# Minibinder variants against thiopurine S-methyltransferase

The target is thiopurine S-methyltransferase from Betaproteobacteria.

Target sequence: MSDPSFENRDPNSPGFWDERFDQRFMPWDQSGVPEAFEAFVASRAAQNVLIPGCGSAYEALYLAVRGWPVRAIDFSPAAVEAARVQLGVHAGVVEQADFFAFEPPFAPDWIYERAFLCALPKTRWQDYAERMAALLRPGAQLAGFFFLGATPKGPPFGIERDELDALLTPHFELVDERAVSGSIPVFAGRERWMTWRRIGAAA

Starting binder sequence: SLEELMEELMEEFGLTEEQLMRVLIDQAYRIIGGSIGAYGVTEEELADSLEAMIEENPEYAEGYVQQAREQLERERAQ

Predicted starting complex, target first:
């Protein structure tokens, strides 16, 4: 029972990921939320949070039960359904959407990064930075776990620290950075918590 | 070592090398954020990525194999 058969072999199509979720290849989750995430939340008042590519909704649930306005999105209907089951009475915070086209129902104060940039081929990294900058007003934050260090191939598509800095500093300033522990094995030693604040005049 | 870990997993769960590689490929898609991971990535590109990691970054590839072991153990315990 180790490797179910899959018919859809095109990862660019939503059906590829739907088939994997439907066959119980569920997104891998930590039980509970990571320490750095919990610390970030504890240090702030409730704010509007967008979570792109959530897969599983532990962080979205954590925010929702604390009354934070949160929206988690994923383009896979199966991932959305799995997240809704986990979210229970808070299932309304998760929605099927394409991050690059999605118009949030609020202006995000925080977009939470976890395992999203490294899932994108290098040809999409500029689009990622521009989309994040378009969604976040000056003073709002792109913050979460960034996967660092080149990989021979993707996925994960590893980004070197100087590449990440070059990608984000046209729009953001780094205001906090922390080493993390307790990463899932595939990310161990390669994750850092970073808080990037949107720059610009608050017109 | 990575090779020892892979051999242990194949023996414990009765997998061929091909079956183990398929498990690793599917785990990689699952680990990379589920539903929107791997934009523009084919199964062949992912297999090539795993082969490259085995050769150049075996410690990183061990992360995938360890995650696969944990998943297979959970499935067997049902």
């Amino acid at each position: 029972m180790s490797d179910p058969s899959f018919e859809n072999r095109d990862p660019n199509s939503p059906g590829f990921w739907d088939e994997r979720f439907d066959q119980r290849f569920m997104p891998w989750d930590q039980s509970g939320v990571p320490e750095a995430f919990e610390a970030f939340v504890a240090s702030r008042a409730a704010q509007n949070v967008l979570i792109p590519g959530c897969g599983s909704a532990y962080e979205a649930l954590y925010l929702a039960v604390r009354g934070w306005p949160v929206r988690a999105i994923d383009f896979s209907p199966a991932a959305v359904e799995a997240a809704r089951v986990q979210l229970g009475v808070h299932a309304g915070v998760v929605e099927q959407a394409d991050f690059f086209a999605f118009e949030p129902p609020f202006a995000p104060d925080w977009i939470y990064e976890r395992a999203f940039l490294c899932a994108l081929p290098k040809t999409r990294w500029q689009d990622y930075a521009e989309r994040m900058a378009a969604l976040l007003r000056p003073g709002a934050q792109l913050a979460g776990f960034f996967f660092l260090g080149a990989t021979p191939k993707g996925p994960p598509f590893g980004i070197e620290r100087d590449e990440l800095d070059a990608l984000l500093t046209p729009h953001f300033e780094l205001v906090d950075e922390r080493a993390v522990s307790g990463s899932i094995p595939v990310f161990a030693g390669r994750e850092r918590w970073m808080t990037w604040r949107r720059i610009g005049a608050a017109a | 070592s990575l090779e020892e870990l892979m051999e242990e997993l194949m023996e414990e769960f009765g997998l061929t090398e091909e079956q183990l590689m398929r498990v690793l490929i599917d785990q990689a898609y699952r680990i990379i954020g589920g539903s929107i991971g791997a934009y523009g990535v084919t199964e062949e590109e992912l297999a090539d990525s795993l082969e490259a990691m085995i050769e150049e970054n075996p410690e990183y590839a061990e992360g995938y194999v360890q995650q696969a072991r944990e998943q297979l153990e959970r499935e067997r315990a049902q």

All structures and binding outcomes described here are computed predictions, not measurements.

## Variant 1

Q: The starting binder has no reliable pose, so its contacts are unknown. Does it lose affinity with S35→V and N57→Y in its loops and S49→Q in helix 3?

A: Yes, predicted affinity falls, and the mutations are dropped. The variant also lacks a reliable pose, so contacts cannot explain why.

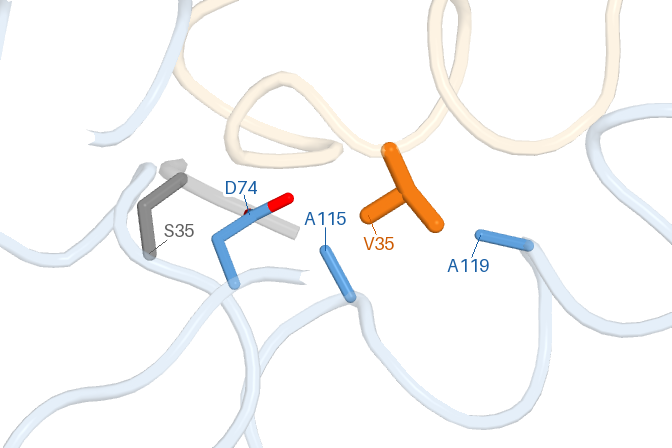
S35→V near target D74, A115 and A119 (blue), with the old side chain gray, the new one orange and the old binder overlaid on the new pose. These views use one predicted model apiece and draw its polar contacts as dashes; some don't hold up in repeat predictions, and the text doesn't count them.

## Variant 2

Q: What do R30→K in helix 2 and S49→G in helix 3 do to the starting binder's affinity?

A: They leave predicted affinity about the same, so the start remains the best design so far. Lysine keeps the positive charge and glycine removes a side chain, but placement on the target stays uncertain.

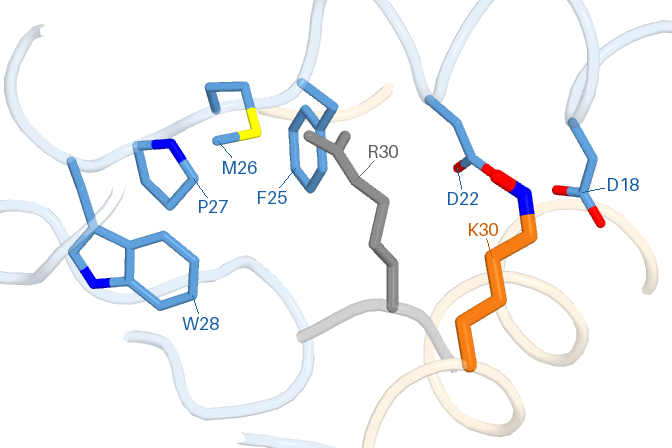
R30→K with target D18, D22, F25 and W28.

## Variant 3

Q: What is the expected binding outcome of D26→S, Y29→F and R30→L, all in helix 2 of the starting binder?

A: Probably diminished binding, so none is kept. The helix gives up charged groups and the tyrosine hydroxyl, but without a dependable pose the cause is unclear.

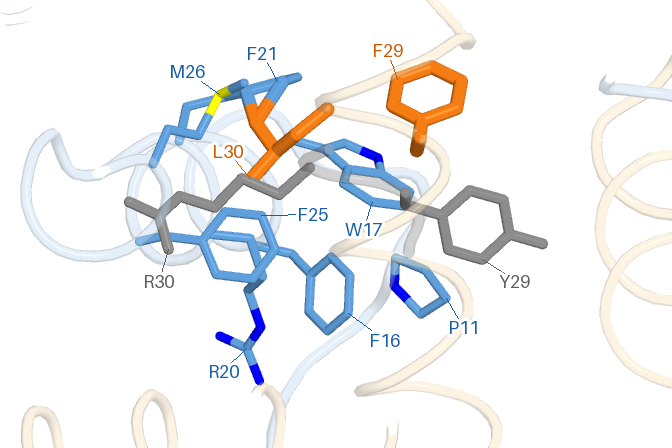
R30→L and Y29→F with target P11, F16, W17 and R20.

## Variant 4

Q: The starting binder takes R22→D in helix 2 and Y60→L in helix 4, where neither old residue has known contacts. In which direction does affinity shift?

A: Upward; predicted affinity rises sharply, making this the best design so far. A credible pose appears, with binder L60 against target T151 and R190, while binder D22 makes no lasting contact. Leucine may fit beside these side chains better than the larger tyrosine, although its effect cannot be separated from the charge reversal.

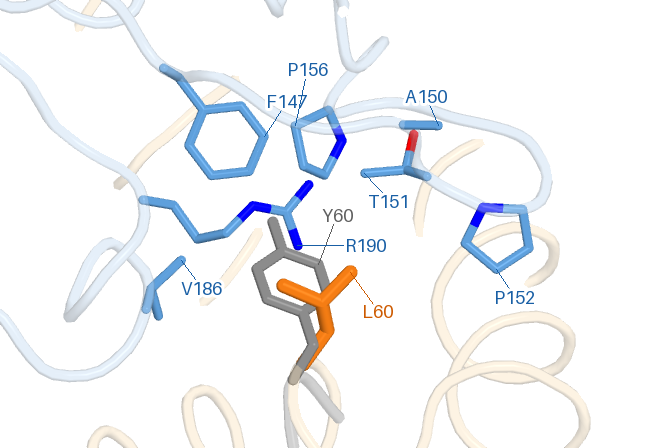
Y60→L with target F147, T151, V186 and R190.

## Variant 5

Q: Binder D48 in helix 3 forms a salt bridge with target K153, and binder Y64 in helix 4 rests on target V186. Would you keep or drop a variant with D48→P and Y64→T?

A: Drop it; predicted binding suffers badly. The binder can no longer be placed reliably. Proline removes the charge and may disrupt the helix, while threonine may be too short to replace the ring.

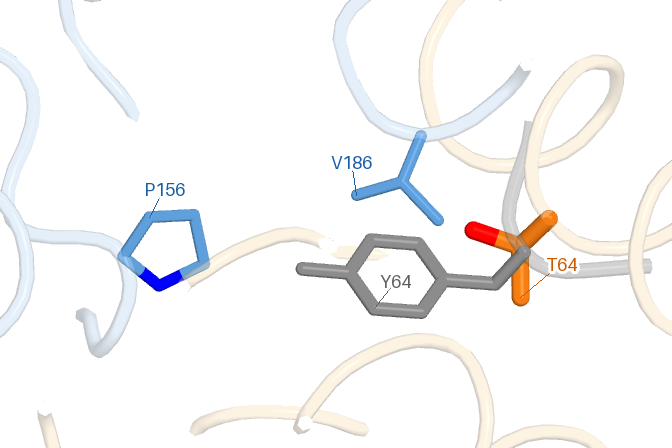
Y64→T near target P156 and V186, with the variant overlaid on the earlier pose.

## Variant 6

Q: Binder L46 in helix 3 lies against target P155, and binder G63 in helix 4 grazes target P185 and V186. Are L46→F and G63→A a gain-of-affinity pair?

A: No, they greatly reduce predicted affinity and are discarded. The pose becomes uncertain. Both add bulk close to the target, so crowding at either site is plausible.

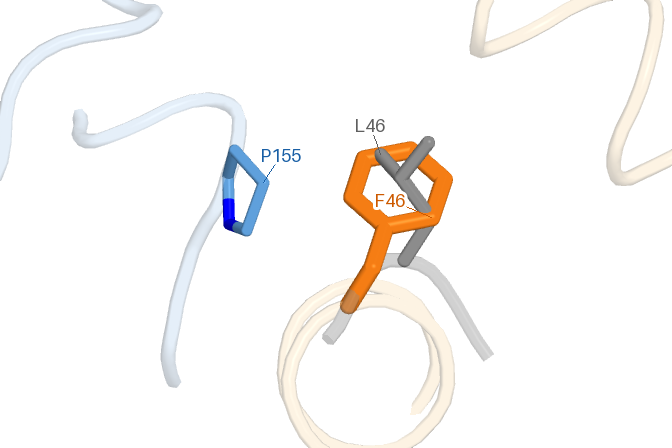
L46→F near target P155, with the variant overlaid on the earlier pose.

## Variant 7

Q: Binder V23 in helix 2 has no consistent partner, and binder loop residue N57 touches target P152. Does the variant with V23→E and N57→D lose affinity?

A: No, it gains predicted affinity, and both mutations carry forward. Binder D57 keeps that contact and adds a salt bridge to target R190, while binder E23 meets target S5. The pose shifts: binder D26 reaches target F6 and forms salt bridges with target R9 and R20, as binder M53 leaves target P152. Better charge pairing probably contributes, though neither mutation is tested alone.

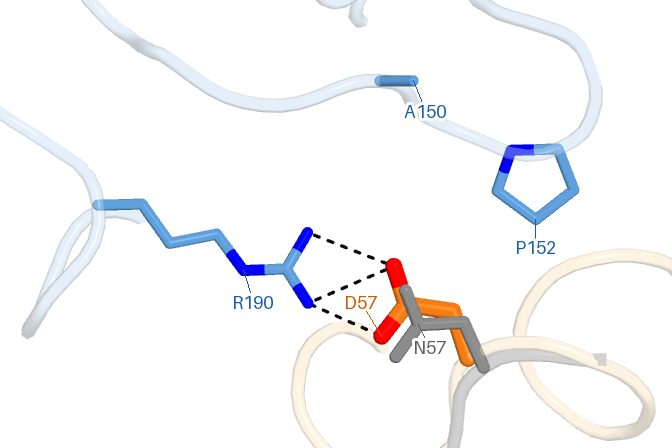
N57→D near target A150, P152 and R190, with the old binder overlaid on the new pose.

## Variant 8

Q: In binder helix 4, Y64 sits on target V186 and E75 brushes target S5. What do Y64→E and E75→S do to affinity?

A: They reduce predicted affinity steeply and are dropped. Binder E64 still reaches target V186, but binder S75 has no stable contact. The pose moves, and binder Q67 loses its hydrogen bond to the target V186 backbone. A carboxylate is probably a poor partner for nonpolar valine.

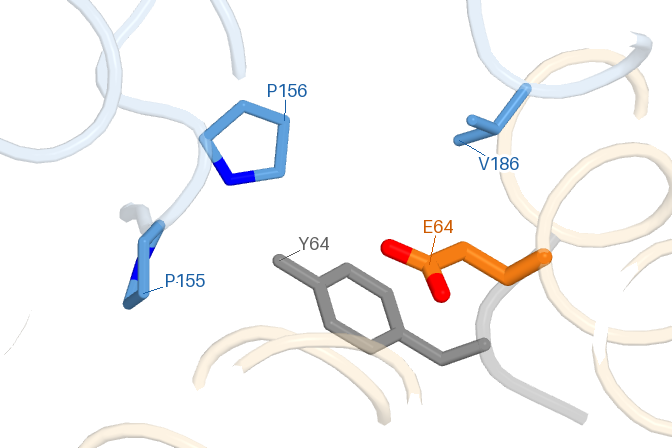
Y64→E with target P155, P156 and V186.

## Variant 9

Q: Binder E56 in helix 3 touches target P152. In binder helix 4, L60 nestles among target F147, T151, V186 and R190, and Y64 also meets that valine. What is the expected outcome of E56→K, L60→H and Y64→H?

A: Probably diminished binding, so all are set aside. Binder K56 and H64 keep their partners, while binder H60 touches target F147 and R190 and hydrogen-bonds to the target V186 backbone. However, binder S49 and Q67 lose hydrogen bonds to the target backbone at G154 and V186, respectively. Histidine may be too polar for this patch.

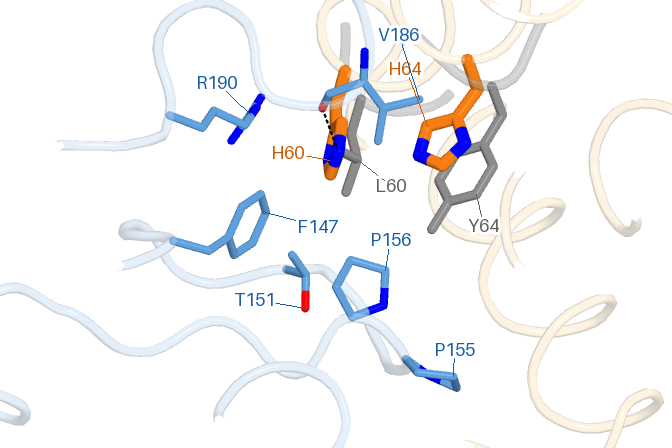
L60→H and Y64→H with target F147, T151, V186 and R190.

## Variant 10

Q: Binder L60 still contacts target F147, T151, V186 and R190, and binder E75 skims target S5. Which way do L60→Q and E75→L, both in helix 4, shift affinity?

A: Downward; predicted affinity drops, and neither is kept. Binder Q60 trades the packing for a hydrogen bond to target R190, and binder L75 only grazes target Q23. Binder D48 regains its salt bridge with target K153, but these polar gains apparently fail to replace leucine's nonpolar contact.

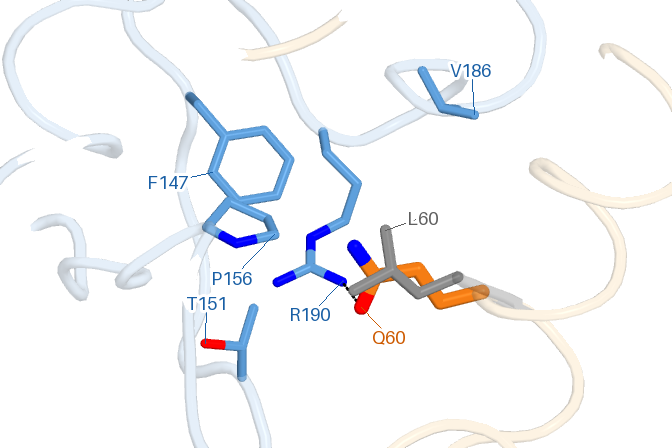
L60→Q with target F147, T151, V186 and R190.

## Variant 11

Q: Binder D22 in helix 2 brushes target R9, binder loop residue A38 rests on target F75, and binder Y64 in helix 4 meets target V186. Would you keep or drop D22→R, A38→G and Y64→F together?

A: Keep them; predicted binding improves, giving the best design so far. Binder F64 contacts target P156 as well as V186, binder G38 just reaches target F75, and binder R22 has no regular partner. Binder Y39 gains target F116, while binder E43 loses a salt bridge to target R9. A ring without a hydroxyl may suit the proline and valine surface, but the credit cannot be divided.

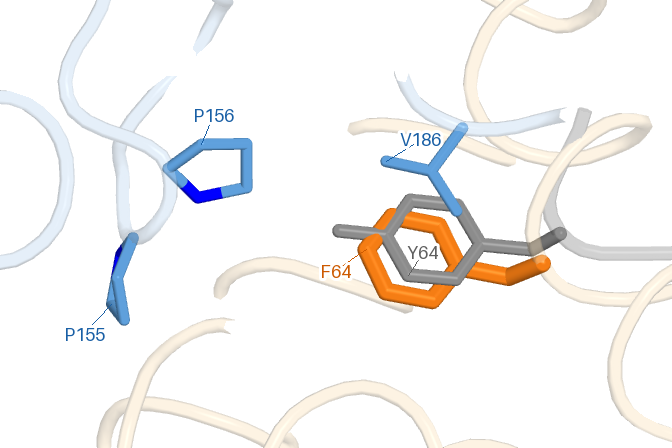
Y64→F with target P155, P156 and V186.

## Variant 12

Q: Binder loop residue Y39 sits among target F75, F100, F116 and L120, hydrogen-bonding to target D98 and the F99 backbone. Binder L46 in helix 3 rests on target P155. Is Y39→I with L46→P a gain-of-affinity change?

A: No, predicted affinity falls heavily, and the pair is dropped. Binder I39 and P46 only graze target F75 and P155, respectively. In a shifted pose, binder E70 gains target P185 and binder Q67 loses target I184. Isoleucine lacks tyrosine's reach and hydroxyl, and proline may distort the helix; either could be responsible.

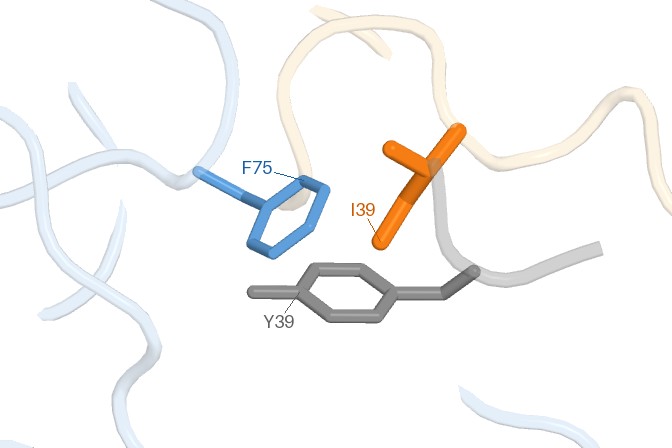
Y39→I near target F75, with the old binder overlaid on the new pose.

## Variant 13

Q: Binder Y29 in helix 2 has no lasting contact, while binder F64 in helix 4 covers target P156 and V186. Does the variant with Y29→W and F64→A lose affinity?

A: Yes, the predicted loss is large, so neither stays. Binder W29 finds no stable partner, and binder A64 meets target P185 as the pose shifts. Binder L15, E23 and L24 gain contacts, but binder I31 leaves target V186 and F187, and binder S49 leaves target P155. Removing the phenyl ring may leave a gap that unsettles the interface.

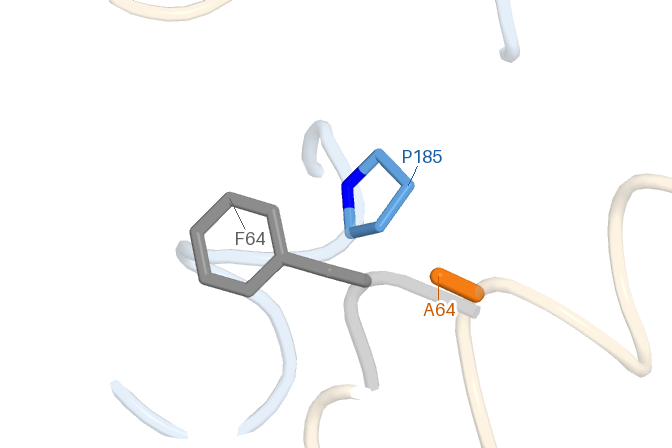
F64→A near target P185, with the old binder overlaid on the new pose.

## Variant 14

Q: In helix 4, binder L60 touches target T151, V186 and R190. Binder Q67 lies along target I184, P185 and V186, hydrogen-bonding to the valine's backbone. What do L60→Q and Q67→I do to affinity?

A: They greatly reduce predicted affinity and are discarded. Binder Q60 makes only glancing contacts. Binder I67 keeps target P185 and V186, but its side chain cannot hydrogen-bond, and binder F64 loses target P156. Looser packing and the missing bond probably both matter.

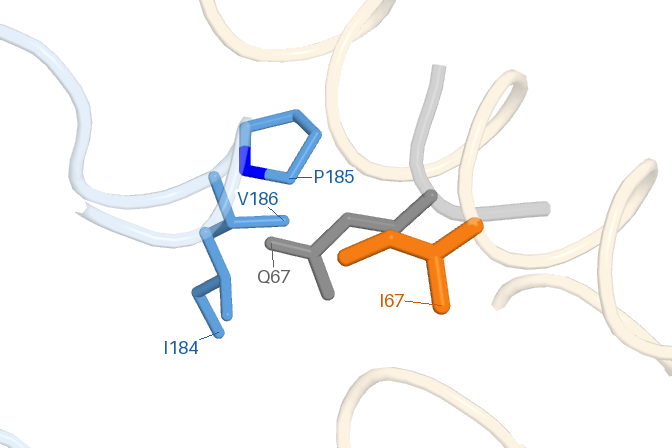
Q67→I with target I184, P185 and V186.

## Variant 15

Q: Binder I32 in helix 2 contacts target A119, P155 and P156. What is the expected binding outcome of I32→F?

A: Probably improved binding, and the mutation is kept. Binder F32 retains those partners and adds target A115 and C118, suggesting that the ring fills space isoleucine leaves empty. Binder I36 gains target P155, and binder L60 exchanges target R190 for P156. The gains apparently outweigh losing binder Y39's hydrogen bond to target D98 and binder S49's packing against target P155.

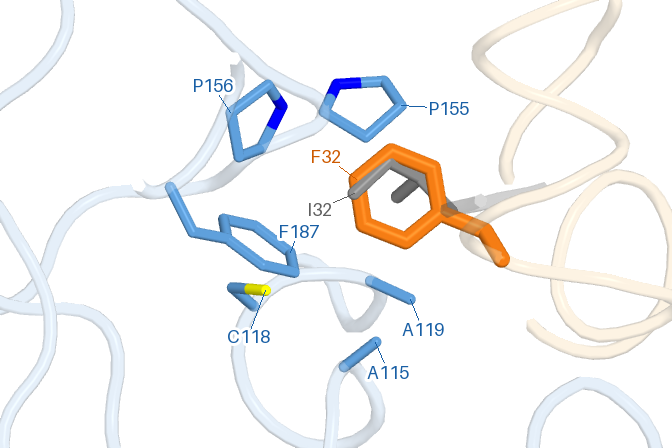
I32→F with target A115, C118, A119, P155 and P156.

## The resulting design

Variant 15 is the best overall, with far better predicted binding than the start. It carries V23→E, I32→F, A38→G, N57→D, Y60→L and Y64→F; binder position 22 is back to arginine.

Final sequence: SLEELMEELMEEFGLTEEQLMRELIDQAYRIFGGSIGGYGVTEEELADSLEAMIEEDPELAEGFVQQAREQLERERAQ

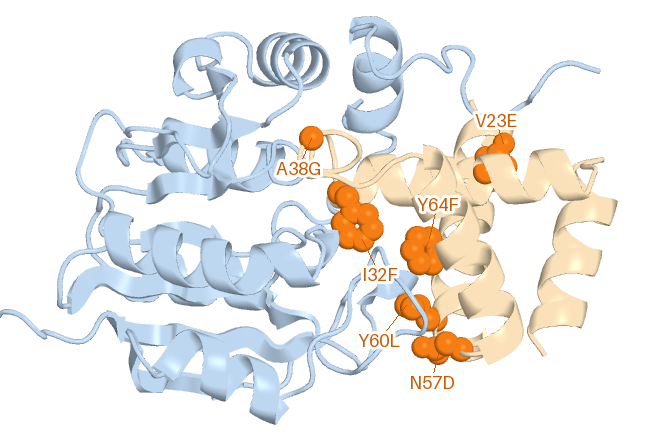
The whole final complex, with the target pale blue, the binder pale orange and side chains that differ from the start as orange spheres.

## What this target wants

The predictions favor nonpolar packing around target P155, P156 and V186, supplied by phenylalanine at binder positions 32 and 64 and leucine at 46 and 60. Only I32→F is tested alone, so the other preferences are inferred from combined mutations.

They also favor polar groups with specific partners. Binder Y39 sets its ring among target F75, F100 and F116 while hydrogen-bonding to the target backbone, to which binder S49 and Q67 also bond. Acidic binder D26 and D57 pair with target R20 and R190, respectively.

The predictions disfavor binder variants with helical prolines at 46 or 48, added bulk at 46 and 63 together, polar residues at 60, small or charged residues or histidine at 64, and isoleucine at 39 or 67.